# A nanobody on a nucleotidyl transferase domain: a mutational walk-through

The surface this binder covers is a mixed one. A helix offers small apolar side chains with an arginine among them. Beside it lie the edge of a strand and loops carrying a histidine, a methionine and a second arginine. A good partner must therefore satisfy greasy patches and positive charge side by side.

The surface belongs to a polymerase nucleotidyl transferase domain-containing protein from Micromonospora sp. TSRI0369, possibly one domain of it. The binder is a nanobody, a single antibody domain that makes contact mainly through three loops, CDR1 to CDR3. Every structure and every binding outcome here is a computational prediction; nothing was measured in the laboratory.

Target sequence: MTISGMKRQRAALLVEQFLERLDQLQDEWPLRLVTEVCVFGSFARGAPEPADVDLDIEFDGTDWQFASERAQALSAGRDPHGDLRRPLVGRTRGCQLVYNMRARADFDLTLL

Starting binder sequence: EVQLVESGGGLVQAGGSLRLSCVASGIRIKGFPMAWYRQPPGNERDWVATIHSGKTDYADSVKGRFTVSRDNAKNTLYLQMNSLEPEDTATYYCWDPDLQIWGQGTLVTVSS

The predicted pose of the binder on its target:
């Protein structure tokens, strides 16, 4: 069996960098819409070498401007959450993001 | 298990109508953005319609002919397609942009 994940110390650094960027930008559009961030998956369960860091970004989905921007991105074949993702993870590999999963998921998420 | 399953595709003559269904299981669709895409044979997947926050939006090529709606009690997204043209021939997919999940698709063939 070949271990293909990242070391847990690297995964923890990715989470720290994510949270630092969020703290620096959370008063600015559109990151000010973010209300919570959760982790899940193997990192959240304590794996020593998780394959990636799974993050759930909770944001105010009722905001009309961002809903319109997300719809426009979808029509252009672009990532509808790119304005949330790019400032937080940029081109860093190892993070897998989903959005507004907490109310919909039937499994545990860990609030950060 | 979270999944989206499309149905209702088939062979129809130009000028005809079809209604596609996308049944969601394992997650609630009420109040969240949902979209329809289509992939014509040999081509890339194109945006068709979006429903979010009580509003709908459509690609120019289908505006006035297609209507997206949902039935929250059945956890089902619909695409009503009227005045079908041969250029509407494609595999139609529903998409949950927040969870980044696609259905398996349903084939629509419009004959002249």
């Amino acid at each position: 069996m070949t271990i293909s994940g990242m070391k847990r110390q690297r995964a923890a650094l990715l989470v720290e960098q994510f949270l630092e960027r969020l703290d620096q930008l959370q008063d600015e559009w559109p990151l000010r819409l973010v209300t919570e961030v959760c982790v899940f998956g193997s990192f959240a369960r304590g794996a020593p070498e998780p394959a990636d860091v799974d993050l759930d970004i909770e944001f105010d989905g009722t905001d009309w401007q961002f809903a319109s921007e997300r719809a426009q991105a979808l029509s252009a074949g672009r990532d509808p959450h790119g304005d949330l993702r790019r400032p937080l993870v940029g081109r860093t590999r190892g993070c897998q993001l989903v959005y507004n999963m907490r109310a919909r998921a039937d499994f545990d998420l860990t609030l950060l | 298990e979270v999944q989206l399953v499309e149905s209702g595709g088939g062979l129809v003559q130009a000028g005809g109508s079809l209604r596609l269904s996308c049944v969601a299981s394992g997650i609630r669709i009420k109040g969240f953005p949902m979209a329809w895409y289509r992939q014509p044979p040999g081509n890339e997947r194109d945006w068709v319609a979006t429903i979010h926050s009580g509003k709908t939006d459509y690609a120019d090529s289908v505006k006035g002919r297609f209507t997206v709606s949902r039935d929250n009690a059945k956890n089902t997204l619909y695409l009503q397609m009227n005045s079908l043209e041969p250029e509407d021939t494609a595999t139609y997919y529903c998409w949950d942009p927040d969870l980044q999940i696609w259905g398996q698709g349903t084939l629509v063939t419009v004959s002249s």

Residue numbers simply count along each chain and do not follow an antibody numbering scheme. On the target, the helix presents Ala67, Arg70, Ala71, Leu74 and Ser75, the strand presents Tyr99, and the loops present His81, Met101 and Arg104. In the starting model, the binder's CDR1 residues Ile27 and Phe32 lie against Arg104, and its CDR2 residue His52 covers Ala67 and Ala71. In CDR3, Asp96 forms a salt bridge with Arg104, while Asp98 pairs with Arg70 and hydrogen-bonds to His81 and to the backbone of Tyr99. This starting design is the first current lead, and each mutant is compared with the lead of its moment.

## 1. Ile27 to Val with Asp96 to Gln

The Ile27 to Val, Asp96 to Gln mutant's grip on the target is predicted to be about the same as the current lead's, so the lead stays. Val27, in CDR1, still rests on the target's Arg104. Gln96, in CDR3, loses the salt bridge to that arginine and hardly meets it. Binder Asp98 also loses its salt bridge to Arg70, but Lys55 and Gln100 gain hydrogen bonds to target Ser75 and Asp79. Perhaps these new polar contacts offset the lost charge pairs.

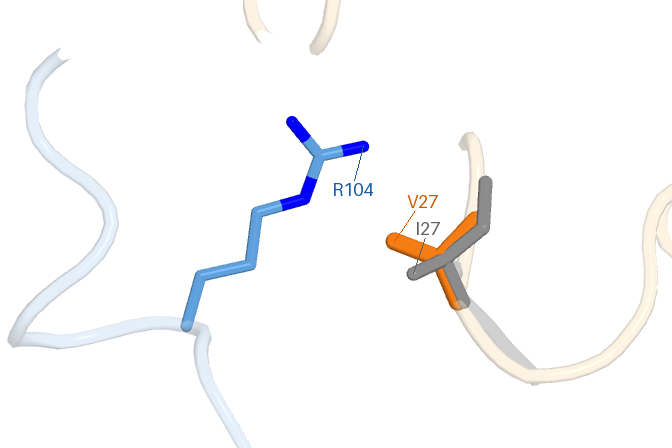
Ile27 to Val beside the target's Arg104, with the old side chain in gray, the new one in orange and the target in blue. Only one of the repeated predictions is pictured each time, with dashes for its possible hydrogen bonds; the text goes by what most predictions agree on, which may be fewer bonds.

## 2. Pro33 to Lys with Ser53 to Gly

For Pro33 to Lys with Ser53 to Gly, the predicted outcome is a binder likely looser than the current lead, which stays in place. In the lead, Pro33 (CDR1) only grazes the target's Arg70, and Ser53 (CDR2) has no lasting contact. The mutant's modelled placement is too uncertain to compare contacts. One plausible factor is charge: Lys33 brings a positive group toward an arginine.

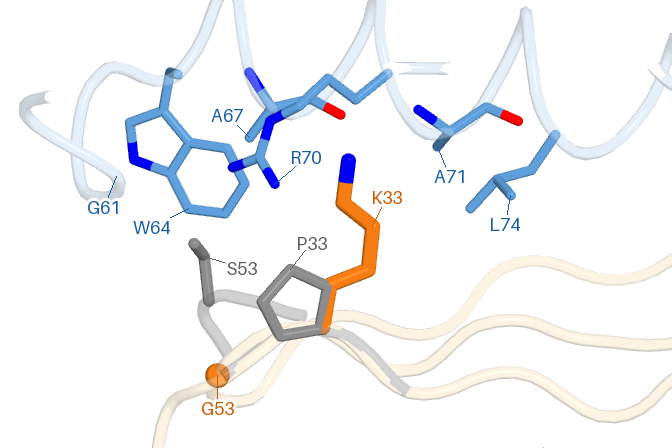
Pro33 to Lys and Ser53 to Gly, near target residues Trp64, Ala67, Arg70 and Leu74.

## 3. Pro33 to Phe with Lys55 to Tyr

Evaluated for their effect on binding, Pro33 to Phe and Lys55 to Tyr together receive a favorable predicted call. Both mutations are carried forward in a new current lead. Phe33 now lies across the target's Ala67, Arg70, Ala71 and Leu74, where proline made little contact. Tyr55, in CDR2, settles against target Trp64, which Lys55 only brushed. Binder Asp98 shifts its salt bridge from Arg70 to Arg104. Larger aromatic side chains probably cover this largely apolar helix face better, though the pair cannot be separated.

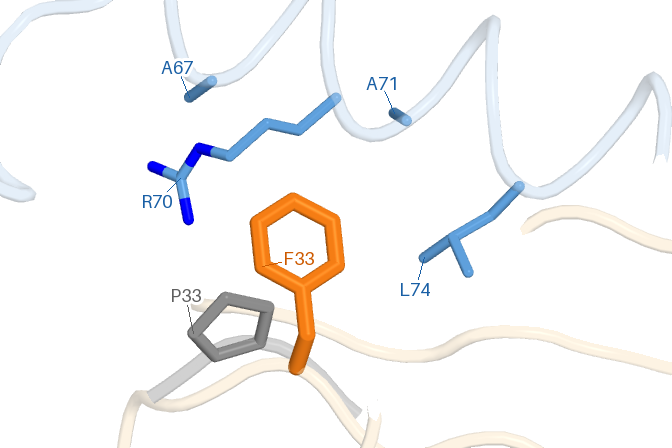
Pro33 to Phe over the target's Ala67, Arg70, Ala71 and Leu74.

## 4. Asp98 to Thr with Leu99 to Trp

The effect of Asp98 to Thr and Leu99 to Trp on target engagement is predicted to be a large reduction relative to the current lead, which is kept. In that lead, Asp98 hydrogen-bonds to target His81, pairs with Arg104 and shares a backbone hydrogen bond with Tyr99. Its CDR3 neighbor Leu99 sits against Val98 and Met101. The mutant has no reliable modelled placement. Threonine has no negative charge to offer Arg104, which may contribute, but Trp99 changes at the same time.

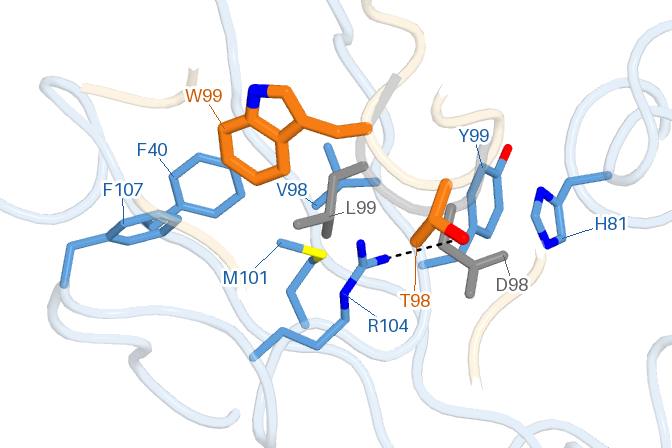
Asp98 to Thr and Leu99 to Trp, near target residues His81, Tyr99, Met101 and Arg104.

## 5. Phe33 to Tyr with Leu99 to Phe

Phe33 to Tyr with Leu99 to Phe, compared with the current lead, is predicted to reduce affinity for the target greatly. The lead is unchanged. Phe33 covers the target's Ala67, Arg70, Ala71 and Leu74, while Leu99 touches Val98 and Met101. Neither new side chain can be placed with confidence. Tyrosine's extra hydroxyl may fit poorly beside the apolar helix residues, but Phe99 could equally be responsible.

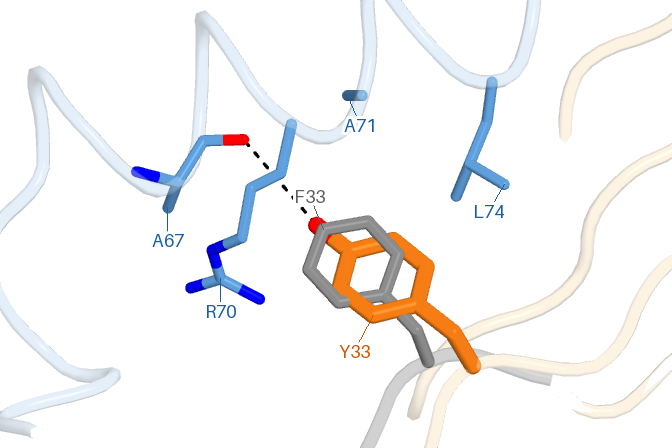
Phe33 to Tyr at the target helix, with Ala67, Arg70, Ala71 and Leu74 drawn.

## 6. Ile29 to Glu with Leu99 to Glu

The Ile29 to Glu, Leu99 to Glu mutant's predicted grip on the target is much looser than before, and the current lead remains. Ile29, in CDR1, has only light contact with target Arg104, whereas Leu99 rests on Val98 and Met101. The mutant's pose is not dependable enough to show what replaces these contacts. A likely problem is the charge that Glu99 brings to an apolar spot, though the two mutations are not tested apart.

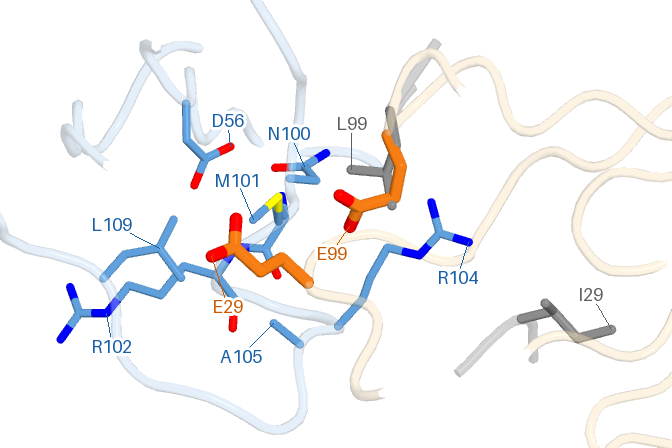
Ile29 to Glu and Leu99 to Glu, near target residues Asn100, Met101, Arg104 and Ala105.

## 7. Ile29 to Ala with Leu99 to Ile

For Ile29 to Ala with Leu99 to Ile, the prediction is a binder likely looser than the current lead, which does not change. Ile99 keeps leucine's contacts with target Val98 and Met101, and Ala29 still meets Arg104 only lightly. The differences lie nearby. Binder Ile27 leaves Ala105, Phe32 trades Arg104 for Gly61 and Thr62, and Pro97 leaves Leu74. Alanine's smaller side chain may support the CDR1 loop less well, but the contacts do not settle this.

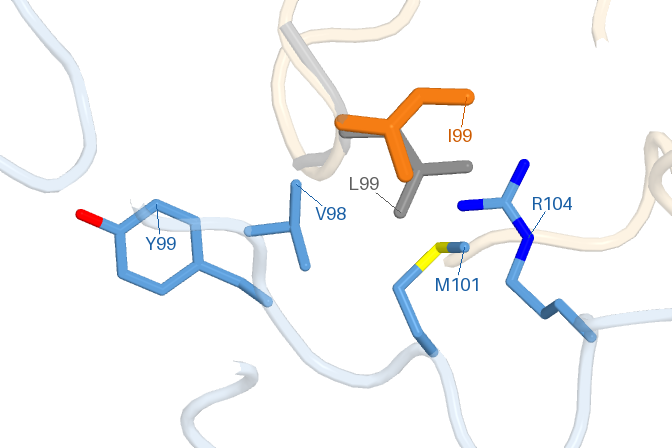
Leu99 to Ile near the target's Val98, Tyr99, Met101 and Arg104.

## 8. Tyr55 to Leu with Leu99 to Phe

Tyr55 to Leu and Leu99 to Phe, evaluated together for their effect on binding, draw an unfavorable predicted call, and the current lead stands. Phe99 keeps leucine's contacts with target Val98 and Met101 and adds Phe107. Leu55, however, has no lasting contact where Tyr55 lay against Trp64. Losing that aromatic pairing may cost more than the new contact returns.

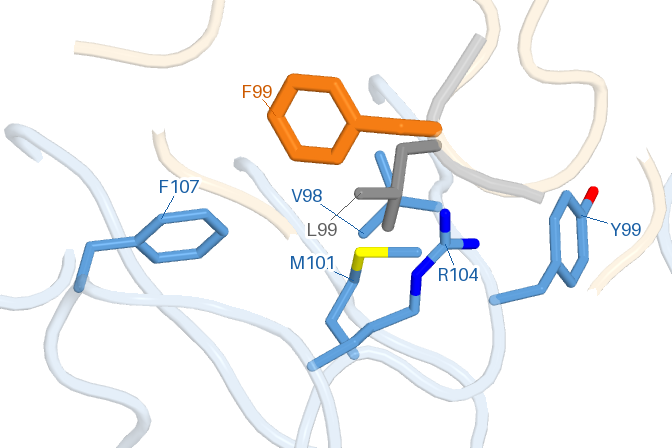
Leu99 to Phe near the target's Val98, Met101, Arg104 and Phe107.

## 9. Arg28 to His with Phe33 to His

The effect of Arg28 to His and Phe33 to His on target engagement is predicted to be a large reduction relative to the current lead, which stays. Arg28, in CDR1, uses its side chain to hydrogen-bond to the backbone of target Ala103, and its own backbone bonds to Arg104. Phe33 covers the helix. No trustworthy pose shows where the histidines go. His33 is more polar than phenylalanine, a probable mismatch with Ala67, Ala71 and Leu74, but His28 may share the blame.

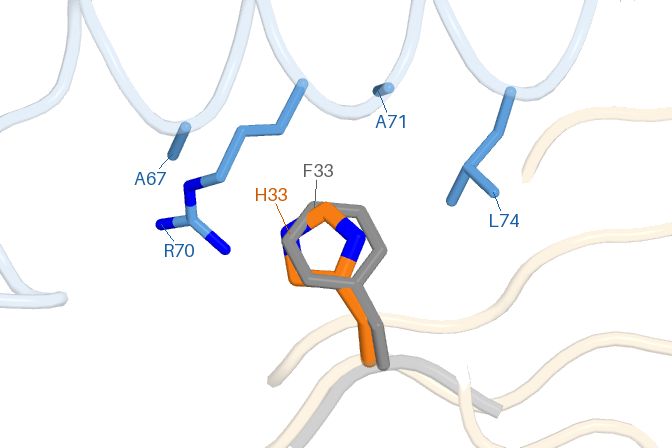
Phe33 to His at the target's Ala67, Arg70, Ala71 and Leu74.

## 10. Leu99 to Phe with Gln100 to Ile

Leu99 to Phe with Gln100 to Ile, compared with the current lead, is predicted to reduce affinity for the target greatly, so neither mutation is kept. Gln100, in CDR3, uses its side chain to hydrogen-bond to the backbone of target Leu97, next to the Val98 that Leu99 touches. The mutant cannot be placed reliably. Isoleucine cannot make a side-chain hydrogen bond, which may matter here, though Phe99 is an equally open explanation.

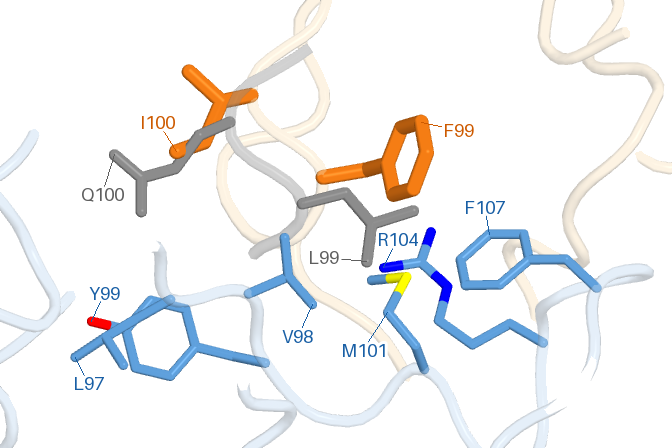
Leu99 to Phe and Gln100 to Ile, near target residues Leu97, Val98, Met101 and Phe107.

## 11. Phe33 to Val with Asp96 to Gln

The Phe33 to Val, Asp96 to Gln mutant's predicted grip on the target is much looser than before, and the current lead holds. Phe33 spans the target's Ala67, Arg70, Ala71 and Leu74, and Asp96 forms a salt bridge with Arg104. The mutant's own contacts cannot be read with confidence. Gln96 was roughly neutral alongside Val27 in the starting design, so the smaller, non-aromatic Val33 is the likelier weakness, though this is not proven.

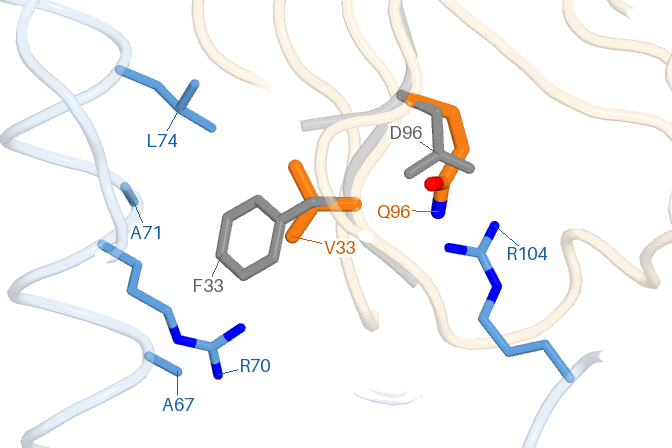
Phe33 to Val and Asp96 to Gln, near target residues Ala67, Arg70, Leu74 and Arg104.

## 12. Gly26 to Pro with Phe32 to Met

For Gly26 to Pro with Phe32 to Met, the predicted outcome is a binder likely on par with the current lead, which is retained. Met32, in CDR1, still lies against target Arg104, as Phe32 did. Pro26 gives up a backbone hydrogen bond with Asp106. Elsewhere, Asp98 loses its salt bridge to Arg104, while Ile27 reaches Phe107 and Thr50 reaches Leu74. Methionine is also large and apolar, which probably explains why the Arg104 contact survives.

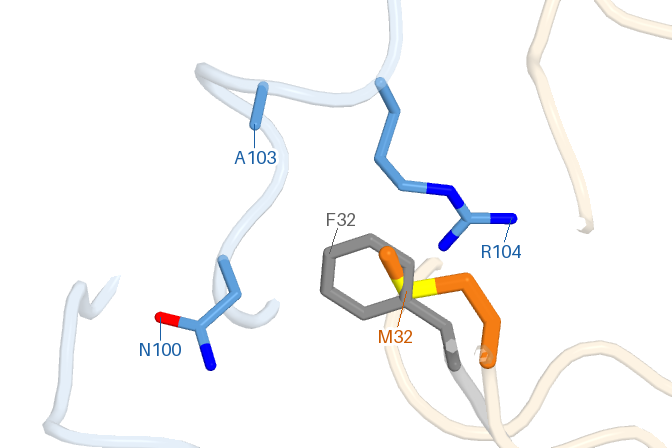
Phe32 to Met beside the target's Asn100, Ala103 and Arg104.

## 13. Arg28 to Asn with Asp57 to Phe

Evaluated for their effect on binding, Arg28 to Asn and Asp57 to Phe together receive a favorable predicted call. Both mutations join the current lead. Asn28 loses the side-chain hydrogen bond to the backbone of target Ala103 but keeps its backbone bonds to Arg104. In CDR2, Asp57 gives up a hydrogen bond to Ser75, and Phe57 instead covers Ala67, Ser68 and Ala71. Binder Phe33 shifts toward Pro80 and His81. The added apolar coverage from Phe57 may help, though Asn28 arrives with it.

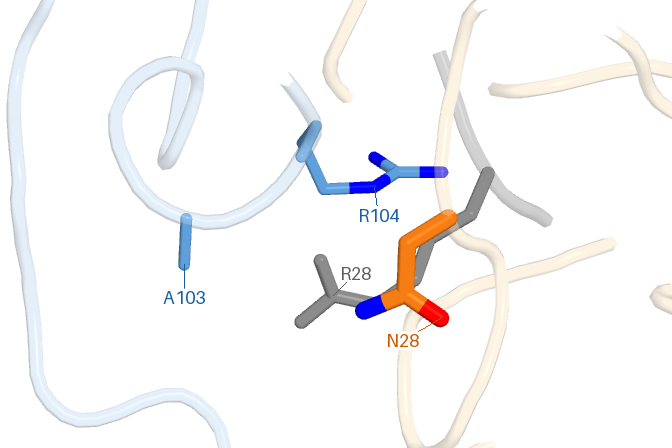
Arg28 to Asn near the target's Ala103 and Arg104.

## 14. Ile29 to Tyr with Phe32 to Glu

The effect of Ile29 to Tyr and Phe32 to Glu on target engagement is predicted to be a large reduction relative to the current lead, which stays. Phe32 nestles among the target's Asn100, Ala103 and Arg104, and Ile29 lightly meets Arg104. The mutant has no dependable pose. Glu32 could in principle attract Arg104, but it lacks phenylalanine's broad apolar surface, a plausible loss. Tyr29 clouds the reading.

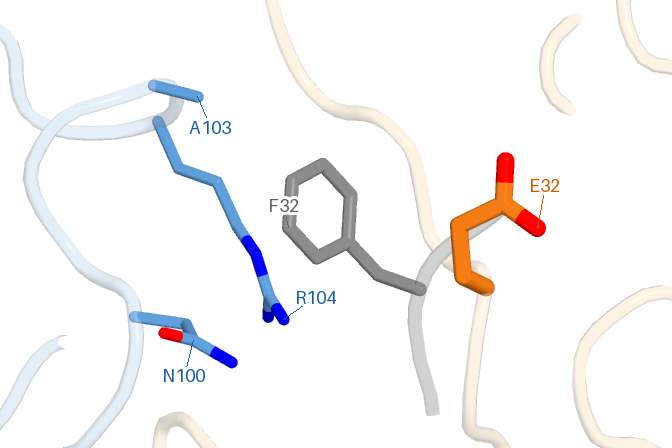
Phe32 to Glu beside the target's Asn100, Ala103 and Arg104.

## 15. Asn28 to Val with Tyr55 to Phe

Asn28 to Val with Tyr55 to Phe, compared with the current lead, is predicted to reduce affinity for the target, and the lead is unchanged. Val28 keeps the backbone hydrogen bonds and the contact with target Arg104, and Phe55 still lies on Trp64. The one listed loss is binder Phe33's contact with His81. Both mutations remove a polar group, but the contacts do not really explain the result.

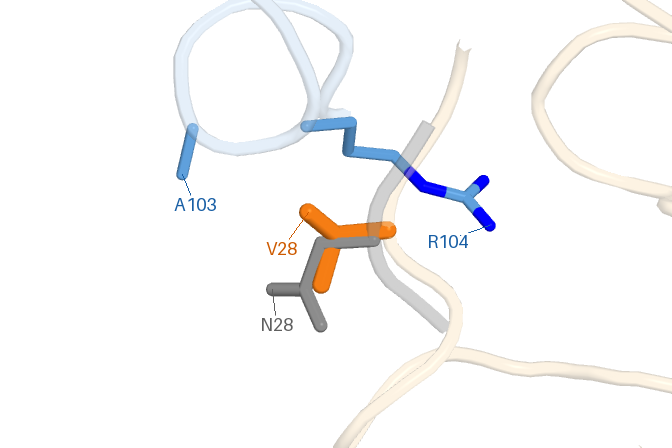
Asn28 to Val near the target's Ala103 and Arg104.

## 16. Ile27 to Asp with Phe57 to Tyr

The Ile27 to Asp, Phe57 to Tyr mutant's predicted grip on the target is much looser than before, so the current lead remains. Asp27 gains a salt bridge with target Arg104 but loses Ile27's contact with Phe107. Tyr57 keeps Ala71 but leaves Ala67 and Ser68. Asn28 also loses one of its backbone hydrogen bonds to Arg104. The new charge pair apparently does not make up for the lost apolar contact, whichever mutation matters more.

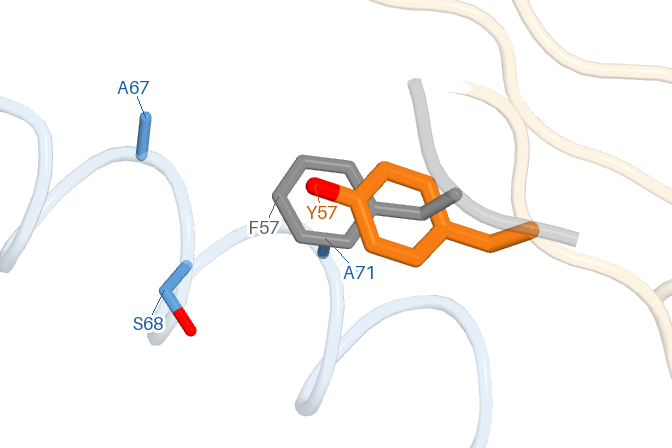
Phe57 to Tyr at the target's Ala67, Ser68 and Ala71.

## 17. His52 to Leu with Asp98 to Thr

For His52 to Leu with Asp98 to Thr, the prediction is a binder likely much looser than the current lead, which is kept. His52, in CDR2, hydrogen-bonds to target Arg70 and to the backbone of Gly61. Asp98 forms a salt bridge with Arg70 and hydrogen-bonds to His81 and the backbone of Tyr99. The mutant's pose is unreliable. Thr98 has now appeared in two much weaker mutants with different companions, so loss of the aspartate's charge is a reasonable suspect.

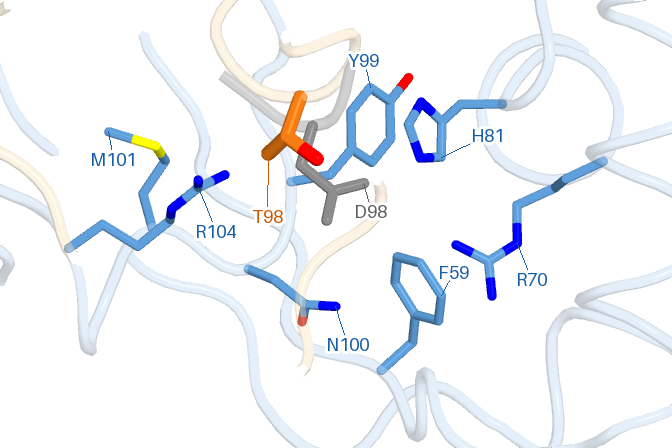
Asp98 to Thr near the target's Arg70, His81, Tyr99 and Arg104.

## 18. His52 to Val with Gln100 to Asn

His52 to Val and Gln100 to Asn, evaluated together for their effect on binding, draw a favorable predicted call, and both enter the current lead. Val52 gives up histidine's hydrogen bonds to target Arg70 and Gly61 and rests on Ala67 instead. Asn100 loses Gln100's hydrogen bond to the backbone of Leu97 and finds no lasting replacement. Binder Trp95 gains contact with Pro80. A small apolar side chain probably suits Ala67, but the contacts alone do not show why losing several hydrogen bonds is tolerated.

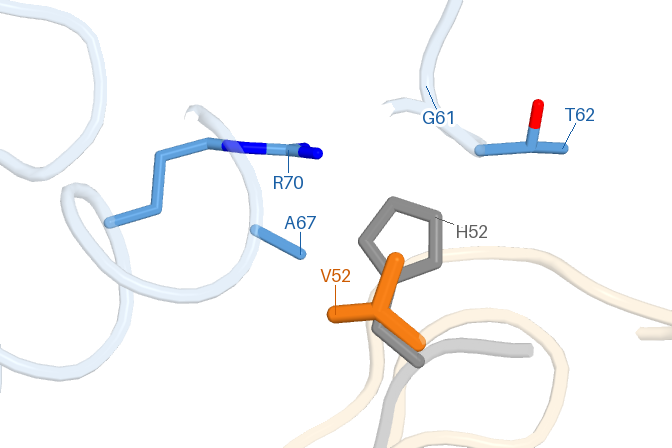
His52 to Val near the target's Gly61, Thr62, Ala67 and Arg70.

## 19. Ala35 to Tyr with Asp98 to Ile

The effect of Ala35 to Tyr and Asp98 to Ile on target engagement is predicted to be a large reduction relative to the current lead, which stays. Ala35 sits at the edge of the interface, just reaching target Leu74. Asp98 hydrogen-bonds to His81, shares a backbone bond with Tyr99 and lies against its ring. No confident placement exists for the mutant. Isoleucine cannot replace the side-chain hydrogen bond to His81, a likely cost, although the bulky Tyr35 may also disturb the fit.

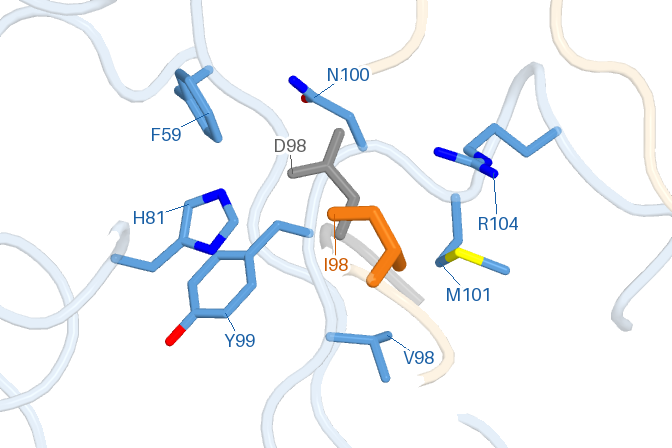
Asp98 to Ile near the target's His81, Val98, Tyr99 and Arg104.

## The final design

The best design overall is the lead set by His52 to Val with Gln100 to Asn. It also carries Pro33 to Phe, Lys55 to Tyr, Arg28 to Asn and Asp57 to Phe, and it is predicted to bind far better than the starting design.

Final binder sequence: EVQLVESGGGLVQAGGSLRLSCVASGINIKGFFMAWYRQPPGNERDWVATIVSGYTFYADSVKGRFTVSRDNAKNTLYLQMNSLEPEDTATYYCWDPDLNIWGQGTLVTVSS

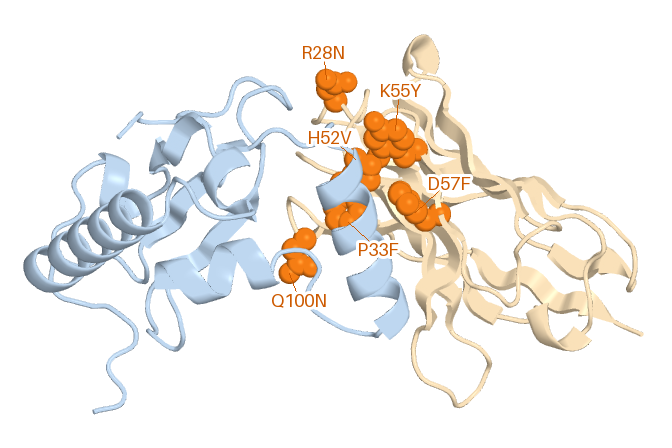
The whole final complex, with the target in pale blue, the binder in pale orange and the side chains that differ from the start as orange spheres.

## What this target wants from a binder

The predictions favor an apolar, mostly aromatic CDR1 and CDR2 surface against the target's helix. Phe33 serves Arg70, Leu74, Pro80 and His81, while Tyr55 and Phe57 cover Trp64, Ala67, Ser68 and Ala71. Lysine, tyrosine, histidine and valine at position 33 all appear in weaker mutants, as do leucine and phenylalanine at 55 and tyrosine at 57. At 52, a small apolar valine is favored over Ala67.

In CDR3, Asp98 is the clearest requirement. Its hydrogen bond to His81 and backbone bond to Tyr99 persist in the final model, and threonine or isoleucine there always accompanies a large predicted loss. Leu99 is best left alone: tryptophan, phenylalanine, glutamate and isoleucine all come with weaker predictions.

Around Arg104, the predictions favor apolar side chains at 27 and 32. Valine and methionine are tolerated there, but mutants with acids at these positions fare much worse, so the arginine's charge is not an invitation to place an acid anywhere nearby. Asn28 contributes backbone hydrogen bonds. The salt bridge from Asp96 may be dispensable, since glutamine was once neutral.

Every mutant paired two mutations, so these lessons rest on recurring patterns rather than isolated effects. The safest reading is to keep Asp98, keep the aromatic cover on the helix, and avoid putting charged or strongly polar groups where the target is apolar.